The target is steroid Delta-isomerase from Sphingomonadales.

Target sequence: MLTPEYMKQIVDQYLAAINDGDMQAVMTIYADDAAVEDPAGTEPKRGDDILQFYTNAFAGGAKVELTGPVRISEKAAAFPFRAEINQQGGQVLVVEVIDIFEFDADGKVNKMTAHFGPANVTVKGA

Starting minibinder, 82 residues: SELTLRQRDVFSPDGGEALLFVNSGDEPPSEEIKEIAERMAKIFAQQLLHRAPPGYKRAEVESTPDPDDPHTYIVRMRAAKA

Folding the sequences together gives this model.
Amino acid sequence: MLTPEYMKQIVDQYLAAINDGDMQAVMTIYADDAAVEDPAGTEPKRGDDILQFYTNAFAGGAKVELTGPVRISEKAAAFPFRAEINQQGGQVLVVEVIDIFEFDADGKVNKMTAHFGPANVTVKGA
Amino acid sequence: SELTLRQRDVFSPDGGEALLFVNSGDEPPSEEIKEIAERMAKIFAQQLLHRAPPGYKRAEVESTPDPDDPHTYIVRMRAAKA
């Protein structure tokens, strides 16, 4: 059943999976035909491309945490979070993002858009 | 060192351009920092295509030193017509 509590739980599950480095767990939230724009305004990722994207983006590990409450509407959750993403050379990519999950009738996310641009990115050195 | 990005968009009938200003404080950015900034610029260049006038098909990226600040370099993101 698609309730506010359920949608909040999915957001928490998503962030925990990223913190755990468990990209298969990330994939469990998405519908088979889901579209992921990360960042918003780029070509949507689908199917195995979504898994590849998360695996590549978080290969060095990351720390992600909410920076405010999850906002919930009838079938969508929008949530602000901060990501600290380790890069191969020891740099840390720091991004402040608002993601929007749109849920289908089965309770899967069928569209995700990650809203950020250059003003939301800092790169810290090793 | 720490890098911040600032963006300025310029569109004309012949093309669109965004500039990212890359500054790492009291020292020039390392090659690793430049590489990360260029990867991010390529991603943001795709967003530039979304905002560009019709007919623009490619995003191109290049970087040069900032002639006005030796500790900054400029990454130019261009949307080009096909």

All structures and outcomes here are computed predictions, not laboratory measurements.

## Design 1: Strand and helix

Q7W/I36S/I43F altered the starting binder, our first incumbent. On its first strand, Q7 touched target P118. On its helix, I36 met target Q87, Q91 and V123, and I43 met target P39.

In our computational screen, the trio was predicted to weaken binding greatly. The variant could not be placed reliably, leaving the cause unclear.

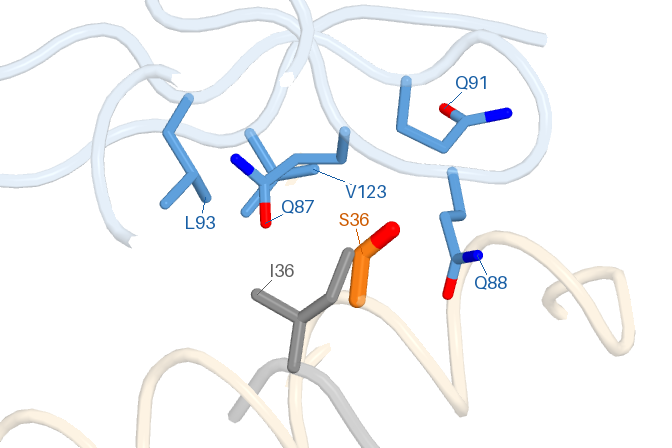
I36S near target Q87, Q91 and V123, with the old side chain gray, the new one orange and target residues blue. Each close-up shows one of several predicted models, with close polar atoms joined by dashes; the text counts only contacts that most of the models share.

## Design 2: Moving methionine

In L5M/M40V/K42N, L5 had touched target P118, M40 had reached target L93 and V121, and K42 had no steady partner.

Of the incumbent and this variant, the better predicted binder was the incumbent. No dependable arrangement emerged. Valine's short reach may have mattered, but that replacement was not isolated.

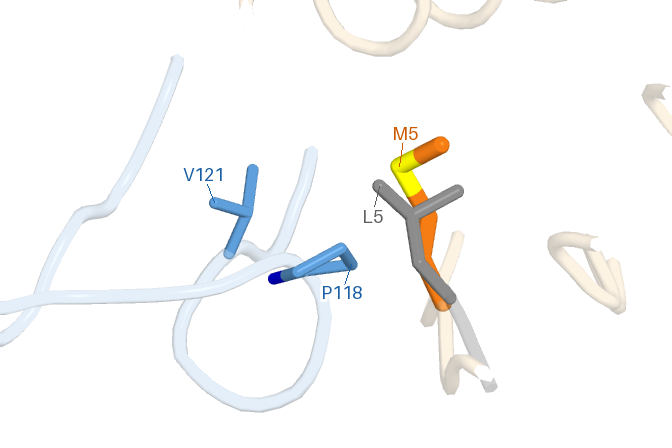
L5M beside target P118 and V121.

## Design 3: Acid to amide

E32Q neutralized a helix residue that grazed target Q91. This variant's modelled binding was about level with that of the incumbent, which stayed. Glutamine grazed the same residue, suggesting that the charge mattered little.

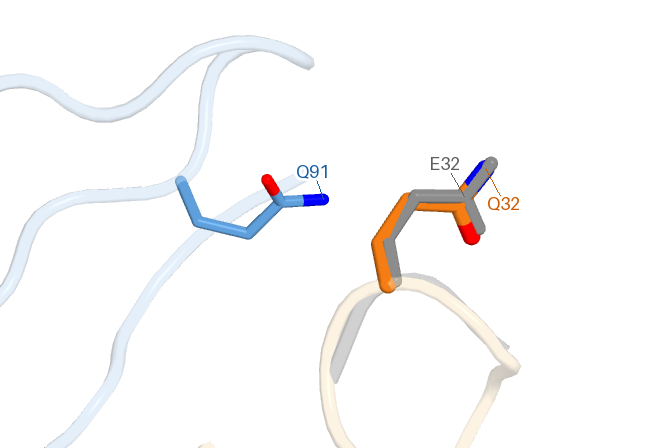
E32Q beside target Q91.

## Design 4: Two methionines

S1M/L5M changed the first strand, where S1 shared a backbone hydrogen bond with target G125 and L5 touched target P118. The pair was predicted to strengthen binding greatly, and the variant became the incumbent.

M1 kept the bond and also rested against target G125, while M5 reached both P118 and V121 on the target. Binder E32 and H50 gained hydrogen bonds to target Q91 and E43, respectively, and M40 met target V123. Flexible, nonpolar methionine may fit this surface more closely, though neither replacement can take sole credit.

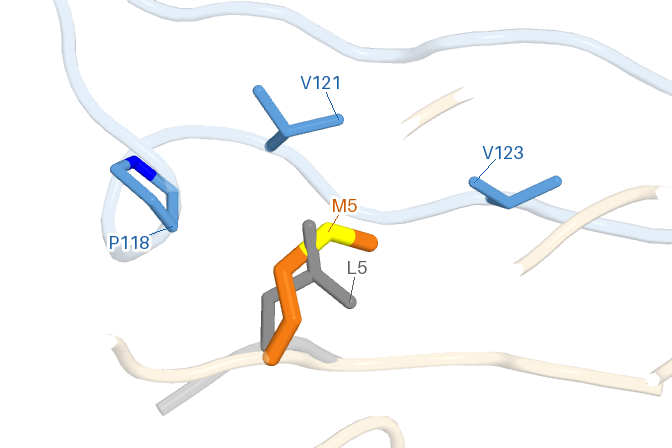
L5M with target P118, V121 and V123.

## Design 5: Smaller side chains

M5A/M40V/S63A shortened M5, which touched target P118 and V121, and M40, which touched target L93 and V123. S63 had no lasting contact.

Between incumbent and variant, the prediction strongly favored the incumbent. A5 retained only target P118, V40 switched to target V121, and binder L3 lost its packing against target V123. The smaller residues probably left the hydrophobic interface underfilled.

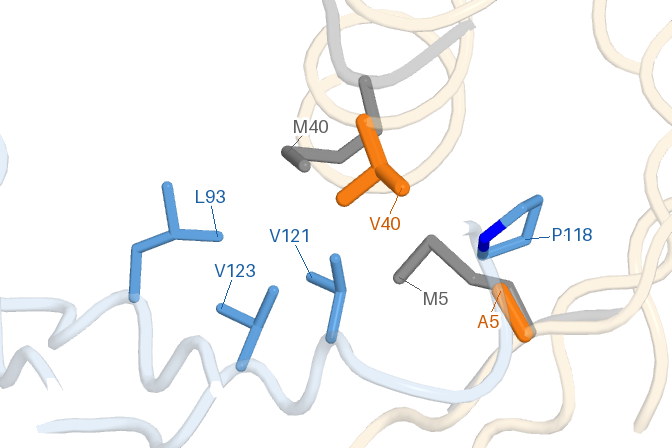
M5A and M40V with target L93, P118, V121 and V123.

## Design 6: A loop proline

P29L replaced a loop residue with no steady target contact. The variant's computed binding was stronger than the incumbent's, so it was carried forward.

Leucine found no steady partner either, although binder Q47 now touched target G41. The contacts offer no clear explanation.

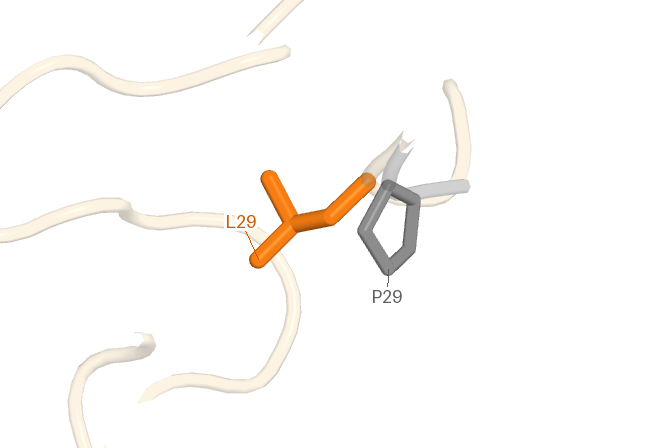
P29L, with no target residue close enough to show.

## Design 7: A loop phenylalanine

F11P changed another loop residue without a regular partner on the target. Our screen predicted essentially unchanged binding, and the incumbent stayed. Proline also made no lasting contact, consistent with a position outside the interface.

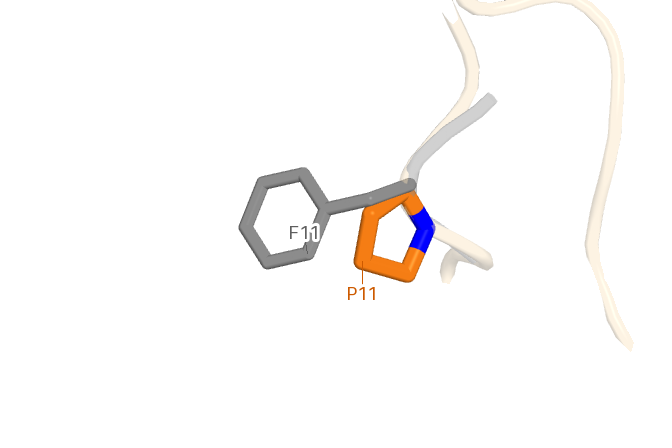
F11P, with no target residue nearby.

## Design 8: Size and charge

L3W/Q46L/H50K involved L3, which lay against target V123 and hydrogen-bonded to its backbone, and Q46, which touched target T42. H50 contacted target G41, T42 and E43, hydrogen-bonding to the last.

Of the two designs, the incumbent was by far the better predicted binder. Yet W3 added contacts with target K124 and G125, L46 still met target T42, and K50 formed a salt bridge with target E43. Lysine packed less widely than histidine, and tryptophan may have been too bulky, but their effects cannot be separated.

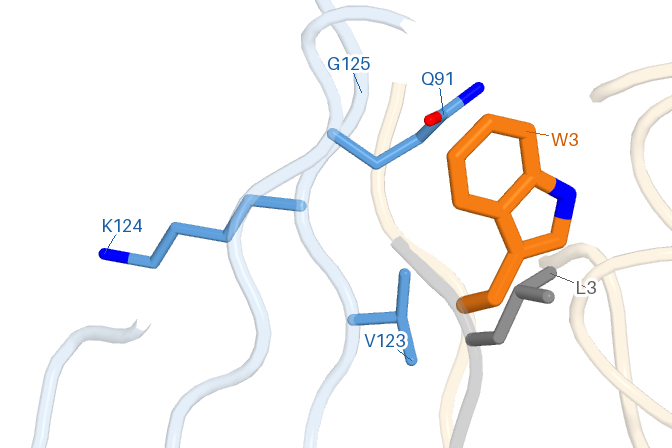
L3W with target V123, K124 and G125.

## Design 9: Asparagine on the strand

E2N shortened and neutralized a residue resting on target T122. Predicted binding was on par with that of the incumbent, which was retained. N2 only brushed target T122, V123 and K124, so close packing here seemed dispensable.

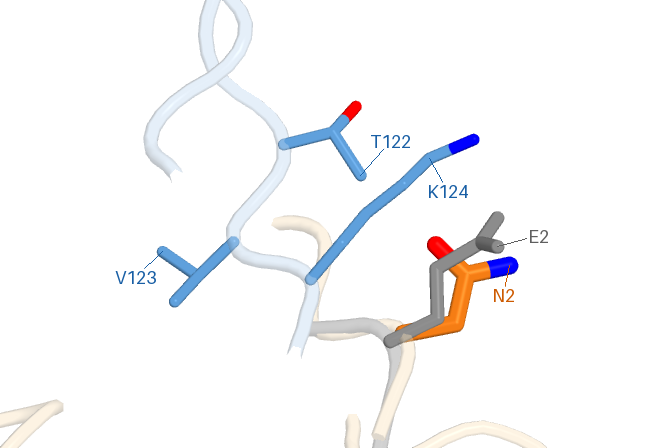
E2N with target T122, V123 and K124.

## Design 10: Tyrosine at position 3

L3Y put an aromatic ring where leucine met target V123. In our screen, it was predicted to weaken binding sharply.

Y3 kept both the packing and the backbone bond. Despite some gains elsewhere, binder M40 lost target V123 and H50 lost target E43, suggesting that the ring disturbed how the helix sat.

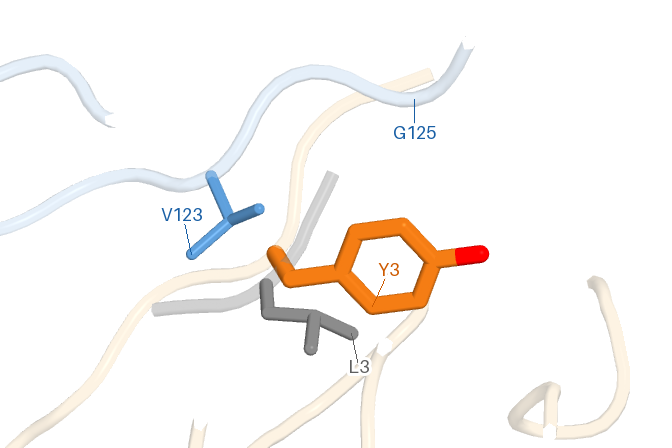
L3Y beside target V123 and G125.

## Design 11: Strand neighbors

M5R/Q7M replaced two residues touching target P118, with M5 also reaching target V121. Of incumbent and variant, the incumbent was expected to bind far better.

R5 kept only target P118, and M7 had no steady contact. The backbone bonds from binder M1 and L3 to target G125 and V123 disappeared. A charge on this nonpolar patch may have pulled the paired strands apart.

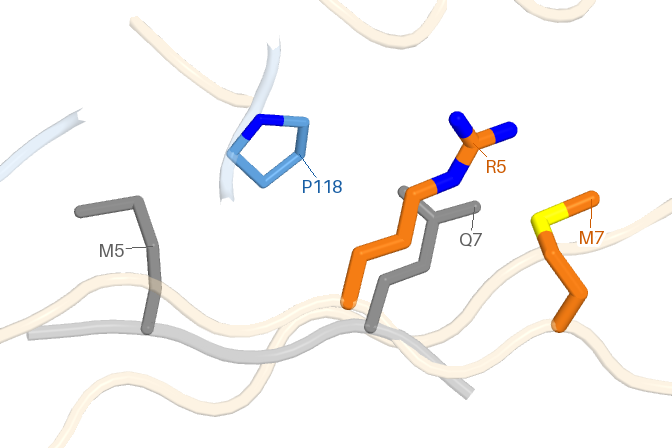
M5R and Q7M near target P118, with the old binder overlaid on the new pose.

## Design 12: Phenylalanine at position 3

L3F placed a ring without a hydroxyl at leucine's contact with target V123. This variant's modelled binding was much weaker than the incumbent's.

F3 preserved the local contacts, but binder M40 shifted from target V123 to V121, and H50 lost its hydrogen bond to target E43. With tyrosine faring similarly, ring bulk seems a likelier problem than polarity.

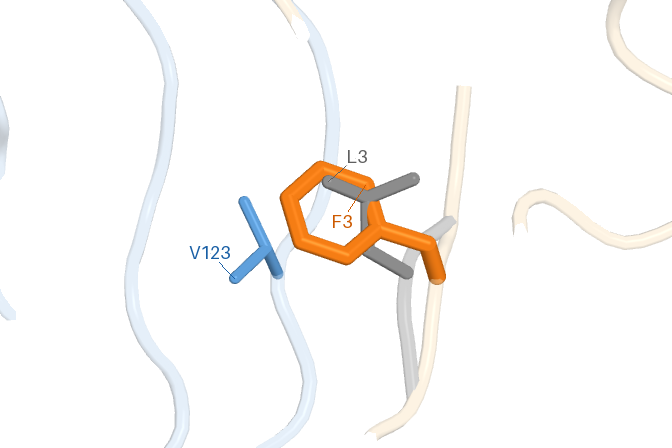
L3F beside target V123.

## Design 13: Across two strands

M1F/M5L/L20K changed M1, paired with target G125, along with M5 and L20, which both touched target P118. The combination was predicted to weaken binding severely.

No trustworthy bound structure resulted. Lysine beside a nonpolar proline and the return to leucine at position 5 are both plausible causes.

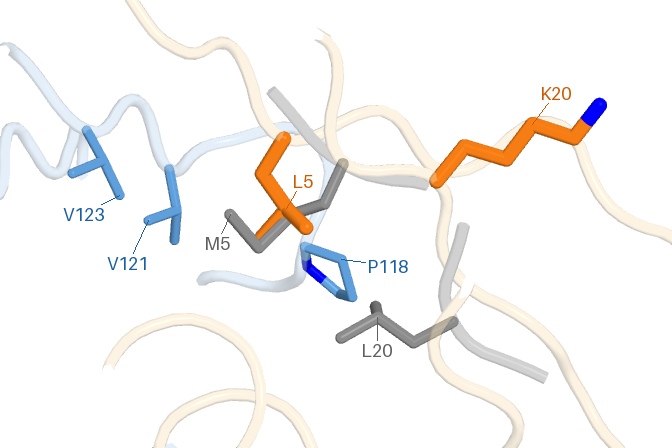
M5L and L20K with target P118, V121 and V123.

## Design 14: Relocating a ring

In E2Q/F44V/Q47F, E2 had touched target T122, and F44 had covered target F116, G117 and P118. Q47 had hydrogen-bonded to the backbone of target A40.

Of the two designs, the much better predicted binder was the incumbent. The variant's placement was uncertain, but valine offers less surface than phenylalanine, and a phenyl ring cannot supply glutamine's hydrogen bond.

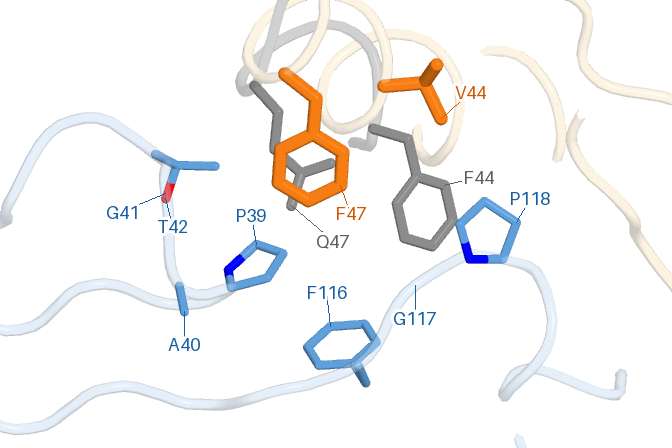
Q47F and F44V with target A40, G41, F116, G117 and P118.

## Design 15: One larger, one smaller

E2W/R39N replaced E2, against target T122, and R39, which skimmed target Q91. The variant's computed binding was weaker than the incumbent's.

W2 touched target T122 and K124, while N39 had no steady partner. Losing arginine's reach or helix preference may have hurt, but the contacts do not settle it.

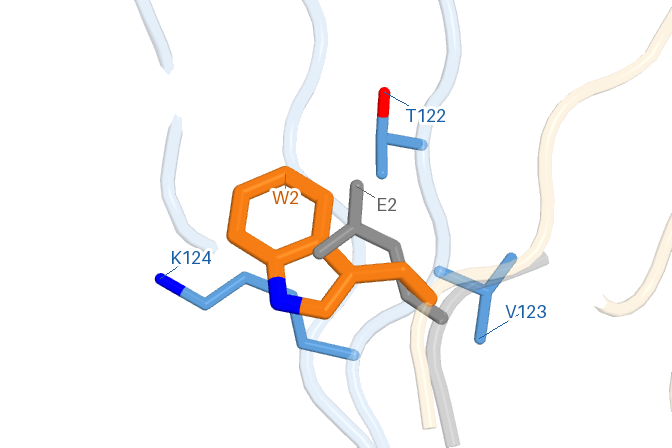
E2W with target T122, V123 and K124.

## Design 16: Valine and lysine

M5V/H50K altered the binder's contacts with target P118 and V121 and with the target loop from G41 to E43. Our screen predicted far weaker binding.

The variant had no reliable position on the target. Valine may lack methionine's reach, and lysine histidine's flat packing face, though neither was tested alone.

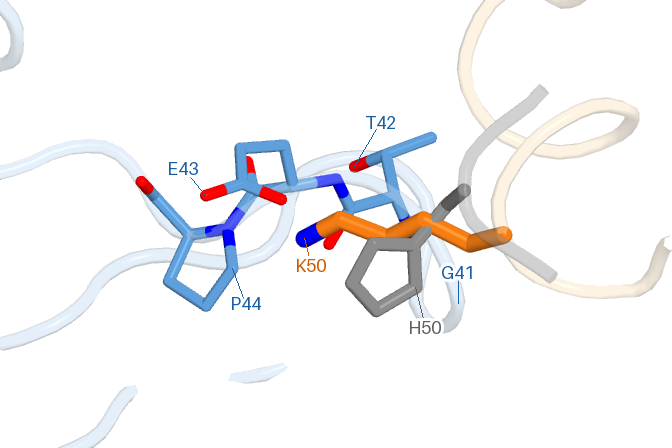
H50K near target G41, T42 and E43, with the variant overlaid on the earlier design's pose.

## Design 17: Terminus and helix

M1W/E32L/M40H changed M1, paired with target G125; E32, hydrogen-bonded to target Q91; and M40, against target L93 and V123. Of incumbent and variant, the better predicted binder was the variant, which took over.

W1 kept its hold on target G125 and added packing against target Q91, which L32 only grazed. H40 retained just target L93. Tryptophan's broad ring may have offset the lost contacts, but the gain belongs to the trio.

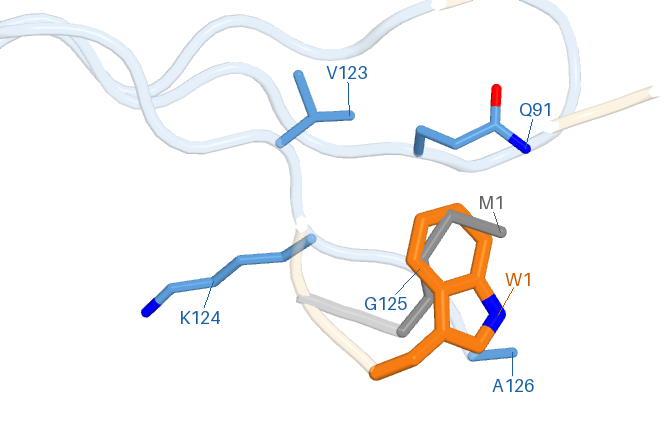
M1W with target Q91 and residues V123 through A126.

## Design 18: Alanine on the second strand

L20A trimmed a leucine lying against target P118. This variant's predicted binding was far weaker than the incumbent's. It could not be positioned with confidence, and leucine's bulk probably supports the interface, the binder's own fold, or both.

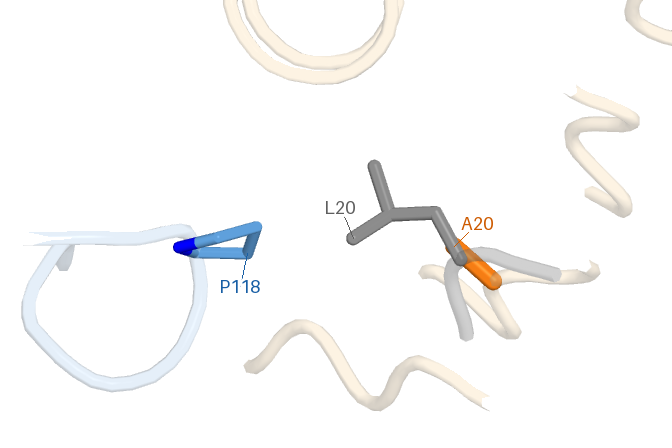
L20A beside target P118.

## What this target wants

The best design overall was design 17, carrying S1W/L5M/P29L/E32L/M40H relative to the start. It was predicted to bind far better than the starting binder, with a confidently modelled interface.

Final sequence: WELTMRQRDVFSPDGGEALLFVNSGDEPLSELIKEIAERHAKIFAQQLLHRAPPGYKRAEVESTPDPDDPHTYIVRMRAAKA

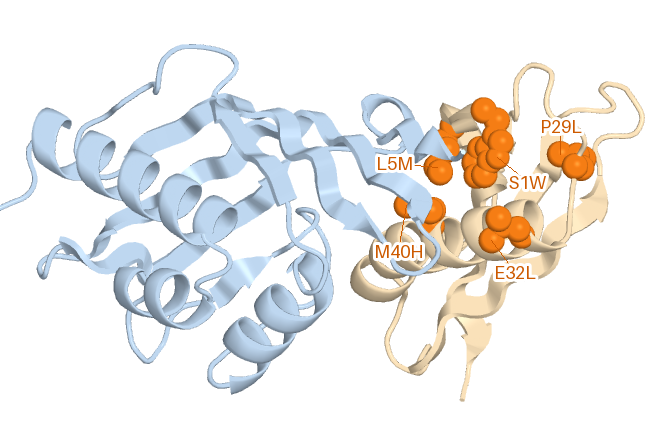
The final complex, with the target pale blue, the binder pale orange and side chains that differ from the start as orange spheres.

The predictions favor a first strand whose positions 1 and 3 form backbone bonds with target G125 and V123. Position 1 accommodates methionine or tryptophan, whereas position 3 prefers leucine to an aromatic ring. Around target P118 and V121, they favor nonpolar coverage from binder M5, L20 and F44, with the most direct evidence for L20.

Along the helix, the favored design sets I36 against target Q91 and V123, H40 against target L93, and I43 against target P39. Polar Q47 and H50 hydrogen-bond to target A40 and E43, respectively. These helix positions were only changed in combinations, so their individual needs are less certain. Away from the interface, leucine is favored over proline at binder position 29.

The predictions argue against aromatics at position 3 and against shrinking or charging the side chains around target P118. Extra contacts alone did not ensure better predicted binding.